# Side-chain replacements in a nanobody against a staphylococcal HMA domain-containing protein

Target, an HMA domain-containing protein from Staphylococcus: METGYVKVTQLTTEVQQQQLSERLLRLIGVVSVDIDMTTQTLALTYDTPANLNTIEKEIYDAGFPVIQSYKGV

Starting nanobody, numbered sequentially along the chain: QVQLVESGGGLVQAGGSLRLSCAASGRPVSSLTVGWYRQAPGKQRELVAAISFDITADYGDFVKGRFTISRGNAKNTVYLQMNSLSVEDTAVYYCAAHTGLVWNHFIGDEPVYRKWGQGTQVTVSS

Predicted complex (target, then binder):
Amino acid sequence: METGYVKVTQLTTEVQQQQLSERLLRLIGVVSVDIDMTTQTLALTYDTPANLNTIEKEIYDAGFPVIQSYKGV
Amino acid sequence: QVQLVESGGGLVQAGGSLRLSCAASGRPVSSLTVGWYRQAPGKQRELVAAISFDITADYGDFVKGRFTISRGNAKNTVYLQMNSLSVEDTAVYYCAAHTGLVWNHFIGDEPVYRKWGQGTQVTVSS
């Protein structure tokens, strides 16, 4: 089980937060999603087949530009 | 921001009982997934019990009905009732929380949790 972080822009409403969280949780291998609205940073736990690249792509496809991502420590 | 404070630890004789409390602040405890973990000296940290915001509970295999996790919304606190304690239960007990969405099957998986209390010591004497 891996941890990853994705910082985005244009994520400003609770509706967006809930919809994005649910969307990412539906990806095969995504276990948990938490979004810090103050920093616009998503924290995720995931297993194969999910990885940070597939998660970033889904966030972009949902309409949120990705500024930065990194694996968790 | 969620903060967690454990209390209720102490010294107890084998066969005794304790109730641990995990007081949350910053969010209603009803909106959290909460886990109790323990770590004995020289051992890996392990799941004791977890409860989801929809009150689904999961327990570590060693618990075997001796412990019960519950939630007290009025005091914004999650409880761990520990009965029939033995020397092997001696450890630091930690409360942990997840503030977002977690599949219920995974509420016992430690990497899910990023918000941790400082721990409370439980010592069981024989």

All structures and outcomes here are computed, with nothing measured in the lab.

## p.Leu101Gln/p.Val102Leu

In the binder's CDR3, Leu101 rests against Ser21, Glu22 and Leu25 of a target helix and pairs its backbone with target Val33, while Val102 touches target Ser32. Against the parent, the best design so far, the pair computes as negative for binding. No reliable pose emerges. Glutamine may suit the helix poorly, but either replacement could be responsible.

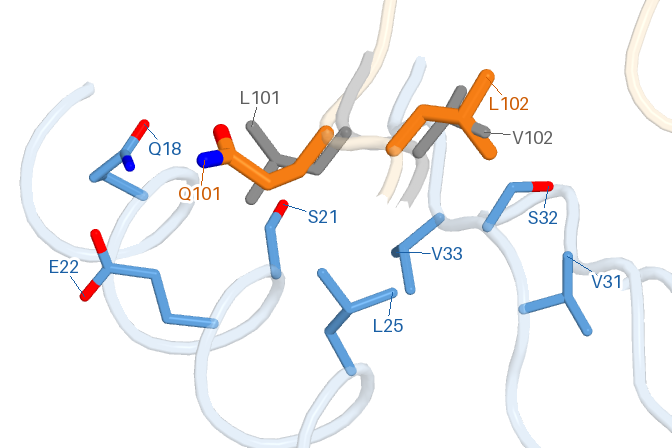
p.Leu101Gln/p.Val102Leu on the parent's pose, with old side chains gray, new ones orange, and target residues including Leu25 and Ser32 blue. Only one of the repeated predictions is pictured each time, with dashes for its possible hydrogen bonds; the text goes by what most predictions agree on, which may be fewer bonds.

## p.Asp109Val

Asp109 in CDR3 lies against target Met1. Relative to the parent, valine makes the predicted interaction weaker. The complex is too uncertain to show why, though a branched, nonpolar residue may suit this part of the loop poorly.

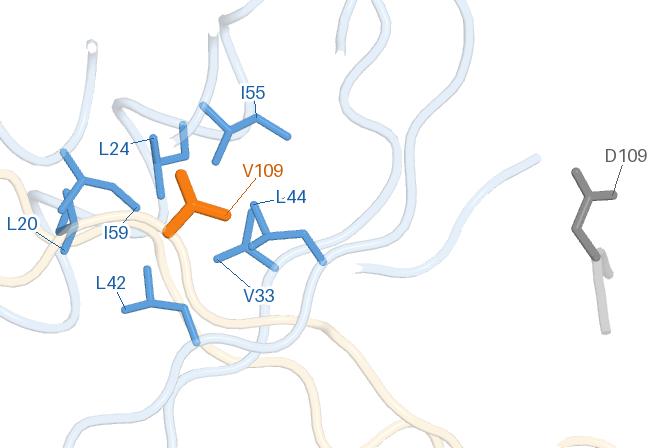
p.Asp109Val overlaid on the parent's pose, with target Leu20, Leu24 and Val33.

## p.Asp109Glu

The same aspartate beside target Met1 now gains a methylene. Predicted binding improves, and this variant becomes the parent. Glu109 still touches Met1, and binder Val112 picks up target Ser32, so the longer acid may let the loop settle more snugly.

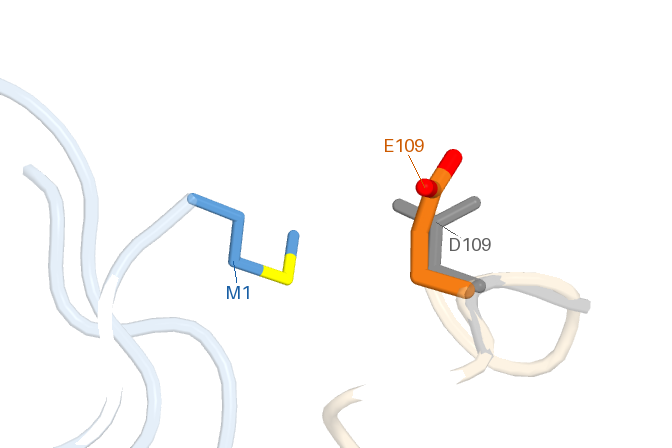
p.Asp109Glu beside target Met1.

## p.Arg114Ile

Arg114, late in CDR3, leans on Ala43 in a target strand. Swapping in isoleucine is expected to leave a far weaker binder. There is no dependable pose, but isoleucine plausibly lacks the reach or polar tip needed here.

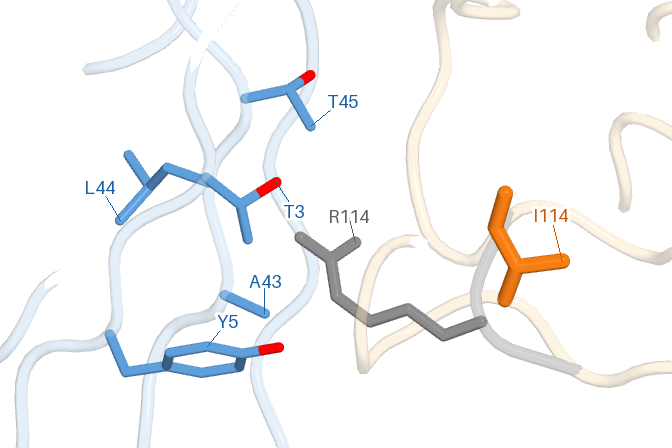
p.Arg114Ile on the parent's pose, with target Tyr5, Ala43 and Thr45.

## p.Gly100Ala/p.Phe106Tyr

In the parent's CDR3, Gly100 grazes target Val33 and Asp34, and Phe106 covers target Met1 and Val31. Modelled affinity worsens sharply, and the binder cannot be placed with confidence. A methyl at 100 might crowd the target strand, although this pair alone cannot separate the replacements.

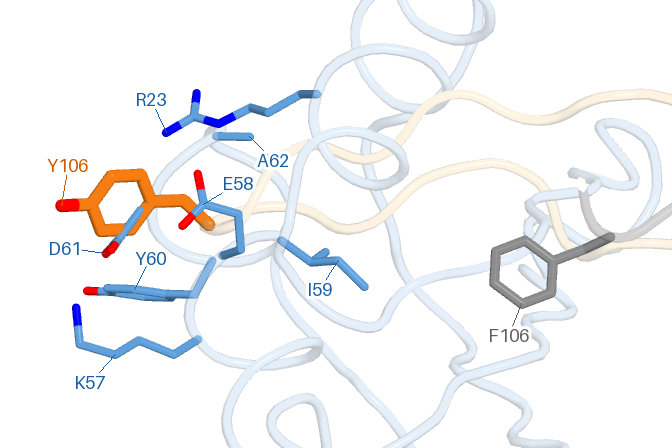
p.Phe106Tyr from this variant on the parent's pose, with target Arg23, Glu58 and Tyr60.

## p.Gly100Asp/p.Trp103Glu

Gly100, next to target Asp34, changes together with Trp103. The tryptophan lies on target Leu25 and Val31, hydrogen-bonds to the backbone of Leu25 and Val30, and pairs its main chain with Val31. The computed effect on binding is strongly negative, with no trustworthy pose. Asp100 could repel target Asp34, and Glu103 cannot donate hydrogen bonds to backbone carbonyls.

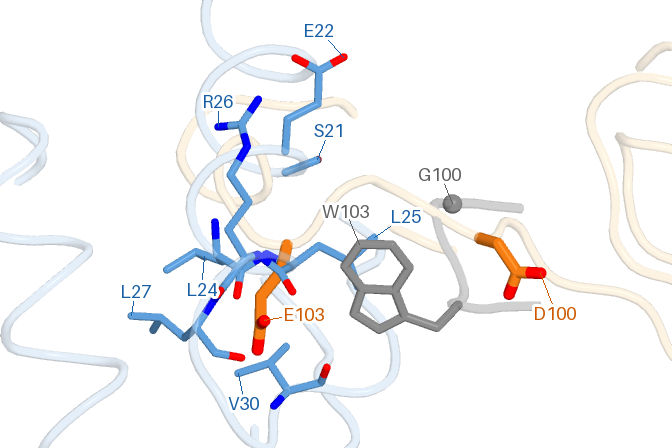
p.Gly100Asp/p.Trp103Glu on the parent's pose, with target Leu25, Leu27 and Val30.

## p.Phe106Tyr

Phe106, over target Met1 and Val31, now gains a hydroxyl with no other change. The predicted interaction is about as strong as before, and the parent stays. Tyr106 keeps both contacts, which points to Ala100, alone or in combination, as the trouble in p.Gly100Ala/p.Phe106Tyr.

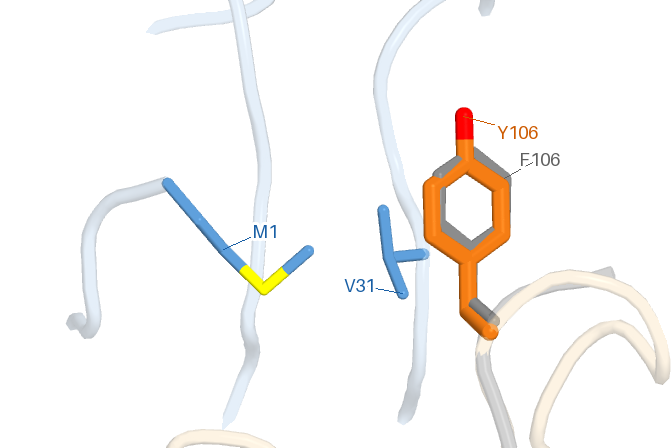
p.Phe106Tyr with target Met1 and Val31.

## p.Pro111Thr

Pro111 in CDR3 also sits against target Met1. With threonine, modelled binding deteriorates. Thr111 only brushes target Met1, Thr3 and Thr45, suggesting that the proline ring supplies both close packing and a useful backbone restraint.

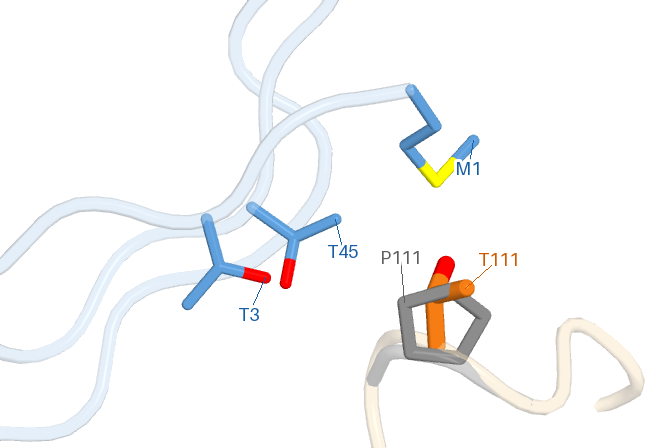
p.Pro111Thr with target Met1, Thr3 and Thr45.

## p.Phe106Trp/p.Glu109Tyr

Phe106 and Glu109 share target Met1, and Phe106 also reaches Val31. Installing the larger aromatics gives a much weaker predicted binder. Their contacts are uncertain; crowding around Met1 and loss of the acid are both possible causes.

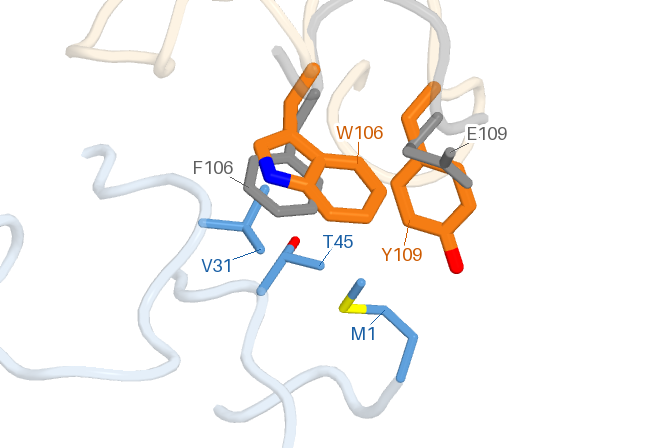
p.Phe106Trp/p.Glu109Tyr with target Met1, Val31 and Thr45.

## p.Phe106Leu

Here Phe106 gives up the ring that spans target Met1 and Val31. Computed affinity falls steeply, and no convincing pose remains. Since tyrosine is tolerated, the site probably needs a flat aromatic face, with hydrophobicity alone insufficient.

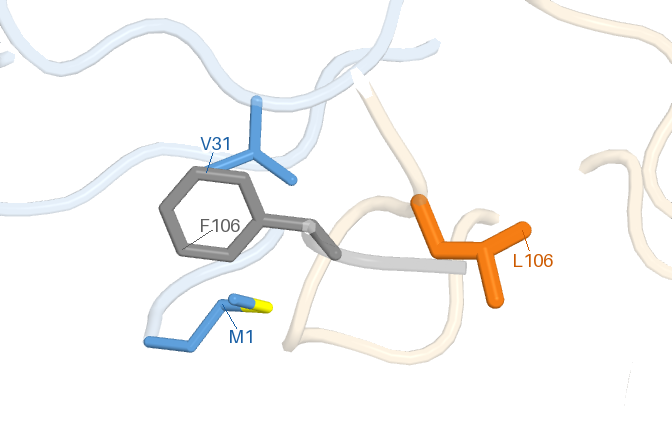
p.Phe106Leu on the parent's pose, with target Met1 and Val31.

## p.Pro111Val

Pro111, against target Met1, becomes valine. The result is strongly negative for predicted binding, and the pose is unresolved. Polar and nonpolar branched residues both lose here, which suggests that proline's hold on the loop's shape matters.

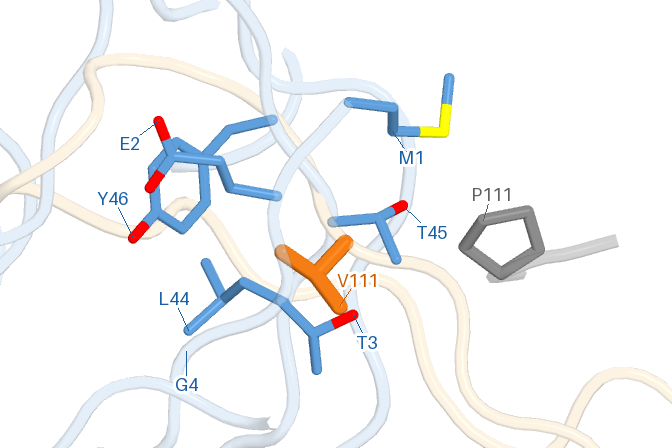
p.Pro111Val on the parent's pose, with target Met1, Thr3 and Thr45.

## p.Ile55Gly/p.His105Arg

Neither the binder's Ile55, in CDR2, nor its His105, in CDR3, touches the target consistently. Together the replacements make the predicted interaction stronger, and both are carried forward. Gly55 and Arg105 make no lasting contact either, so the contacts do not explain the gain, and neither can take sole credit.

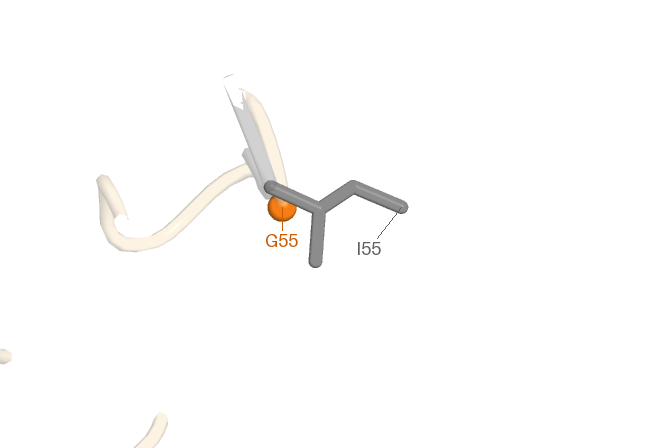
p.Ile55Gly, with no target residue near enough to draw.

## p.Thr99Gly/p.Trp103Arg

Thr99 in CDR3 hydrogen-bonds to target Asp34, and Trp103 to the target backbone at Leu25 and Val30. Predicted binding deteriorates greatly. Gly99 scarcely reaches Asp34, whereas Arg103 keeps the backbone bonds and adds target Leu27, though it no longer packs against Val31. The lost threonine bond is a plausible cause, but it is not isolated.

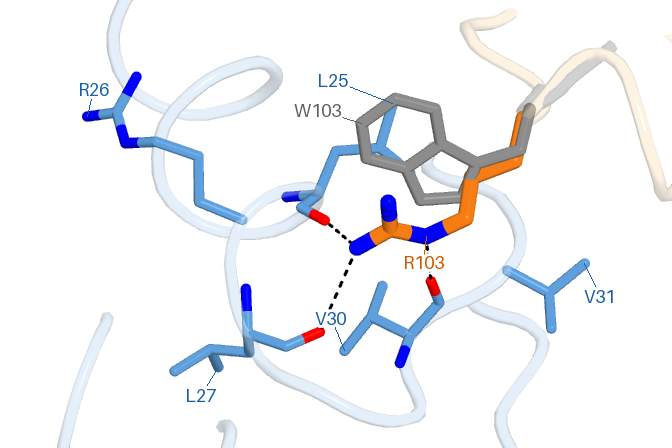
p.Trp103Arg with target Leu25, Leu27, Val30 and Val31.

## p.Trp103Lys

Trp103, lying on target Leu25 and Val31, now changes alone. Lysine is expected to make a stronger binder, and this variant becomes the parent. Lys103 hydrogen-bonds to the backbone of target Leu25, Leu27 and Val30, rests against Leu25 and Val30, and preserves the main-chain pairing with Val31. Its ammonium group probably suits the carbonyls exposed where the helix turns into a loop.

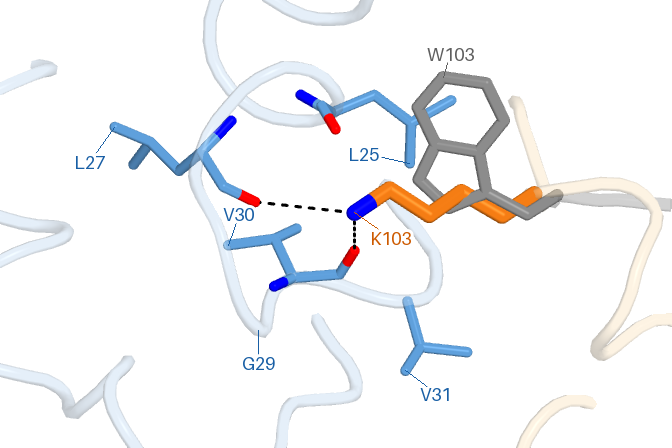
p.Trp103Lys with target Leu25, Leu27, Val30 and Val31.

## p.Val102Met

Val102 touches target Ser32, between the binder residues that pair with the target strand. With methionine, modelled affinity worsens greatly. Met102 still meets Ser32, but binder His98 loses its packing with target Asp34, and Leu101 with target Glu22. The longer side chain seems to unsettle its neighbours.

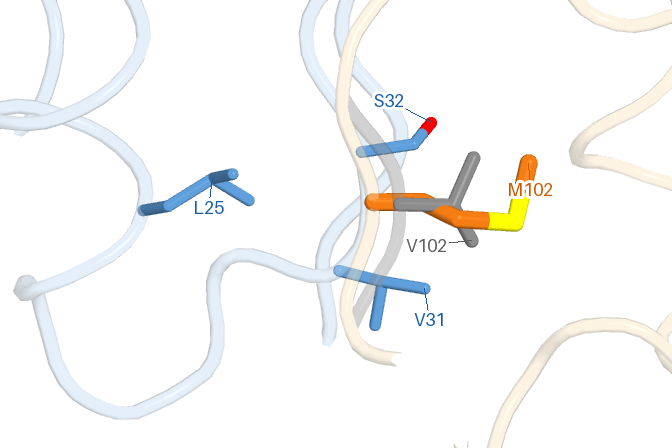
p.Val102Met with target Leu25, Val31 and Ser32.

## p.Val102Phe

The same valine on target Ser32 becomes phenylalanine. This computes as strongly negative for binding and yields no reliable pose. A compact, beta-branched residue likely fits the space and favors the extended backbone needed for pairing.

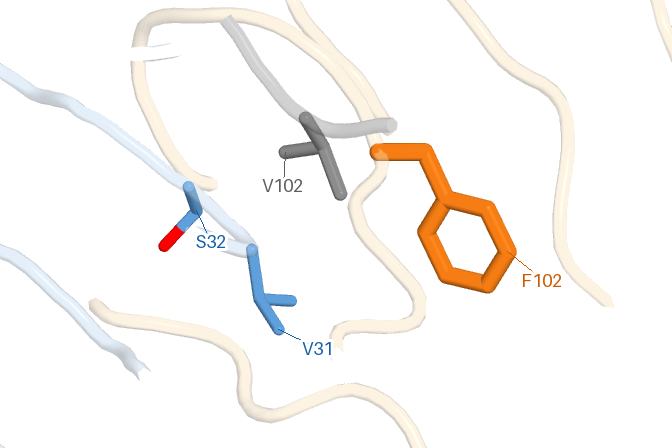
p.Val102Phe on the parent's pose, with target Val31 and Ser32.

## p.Thr99Tyr

Thr99 hydrogen-bonds to target Asp34 in the parent. Tyrosine makes the predicted interaction far weaker. Tyr99 lies against Asp34 without the bond, presumably because the long ring cannot reproduce threonine's close geometry.

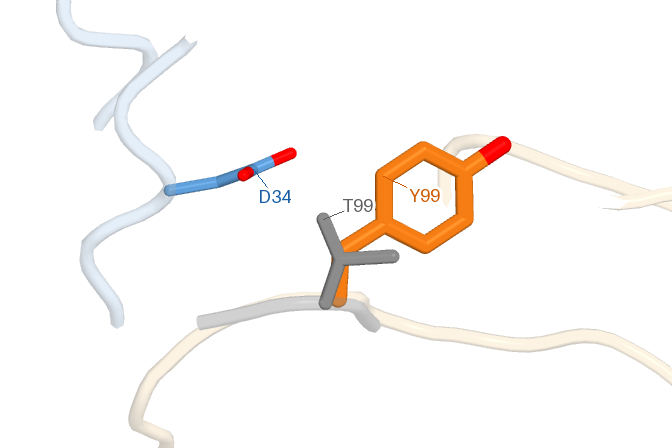
p.Thr99Tyr beside target Asp34.

## p.Gly100Ser/p.Lys103Arg

In this parent, Gly100 bonds through its backbone to target Asp34, and Lys103 engages the target backbone at Leu25, Leu27 and Val30. Predicted binding deteriorates severely, leaving the pose uncertain. Arginine makes those bonds in an earlier variant, so crowding by Ser100 is plausible. However, both Arg103 variants fare badly, and neither replacement is tested alone.

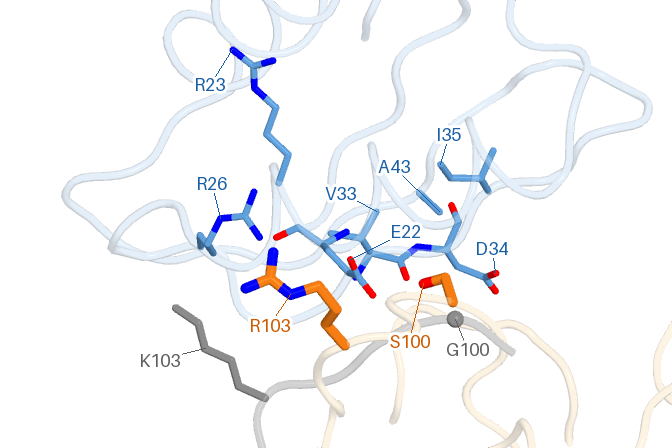
p.Gly100Ser/p.Lys103Arg on the parent's pose, with target Glu22, Val33 and Asp34.

## What this target wants from a binder

The best design overall carries p.Ile55Gly/p.Trp103Lys/p.His105Arg/p.Asp109Glu. It has a confidently modelled interface and ranks far above the start in predicted binding.

Final sequence: QVQLVESGGGLVQAGGSLRLSCAASGRPVSSLTVGWYRQAPGKQRELVAAISFDGTADYGDFVKGRFTISRGNAKNTVYLQMNSLSVEDTAVYYCAAHTGLVKNRFIGEEPVYRKWGQGTQVTVSS

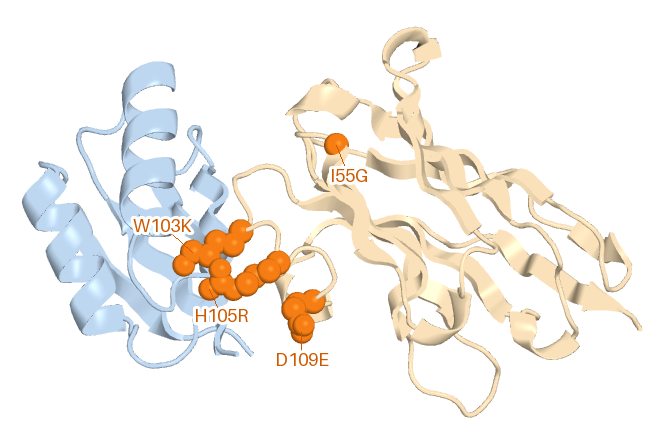
The final complex, target pale blue and binder pale orange, with side chains that differ from the start as orange spheres.

The predictions favor a CDR3 that runs along the target strand from Val31 to Asp34, pairing backbones through binder positions 101 and 103. His98 bonds to target Ser32, while Thr99 and the Gly100 backbone bond to Asp34. The preferred side chains are a short hydroxyl at 99, leucine against the helix at 101, compact valine at 102, and lysine at 103 for the backbone at the helix's end. Glycine looks safest at 100, although both 100 and 101 change only alongside other positions.

Further along, the models favor phenylalanine or tyrosine at 106 over target Val31, glutamate at 109 and proline at 111 beside Met1, and arginine at 114 reaching Tyr5 and Ala43. Gly55 and Arg105 are supported only as a pair. The predictions argue against bulk at 99 or 102, acids placed together at 100 and 103, leucine at 106, valine at 109, and branched replacements for Pro111 or Arg114.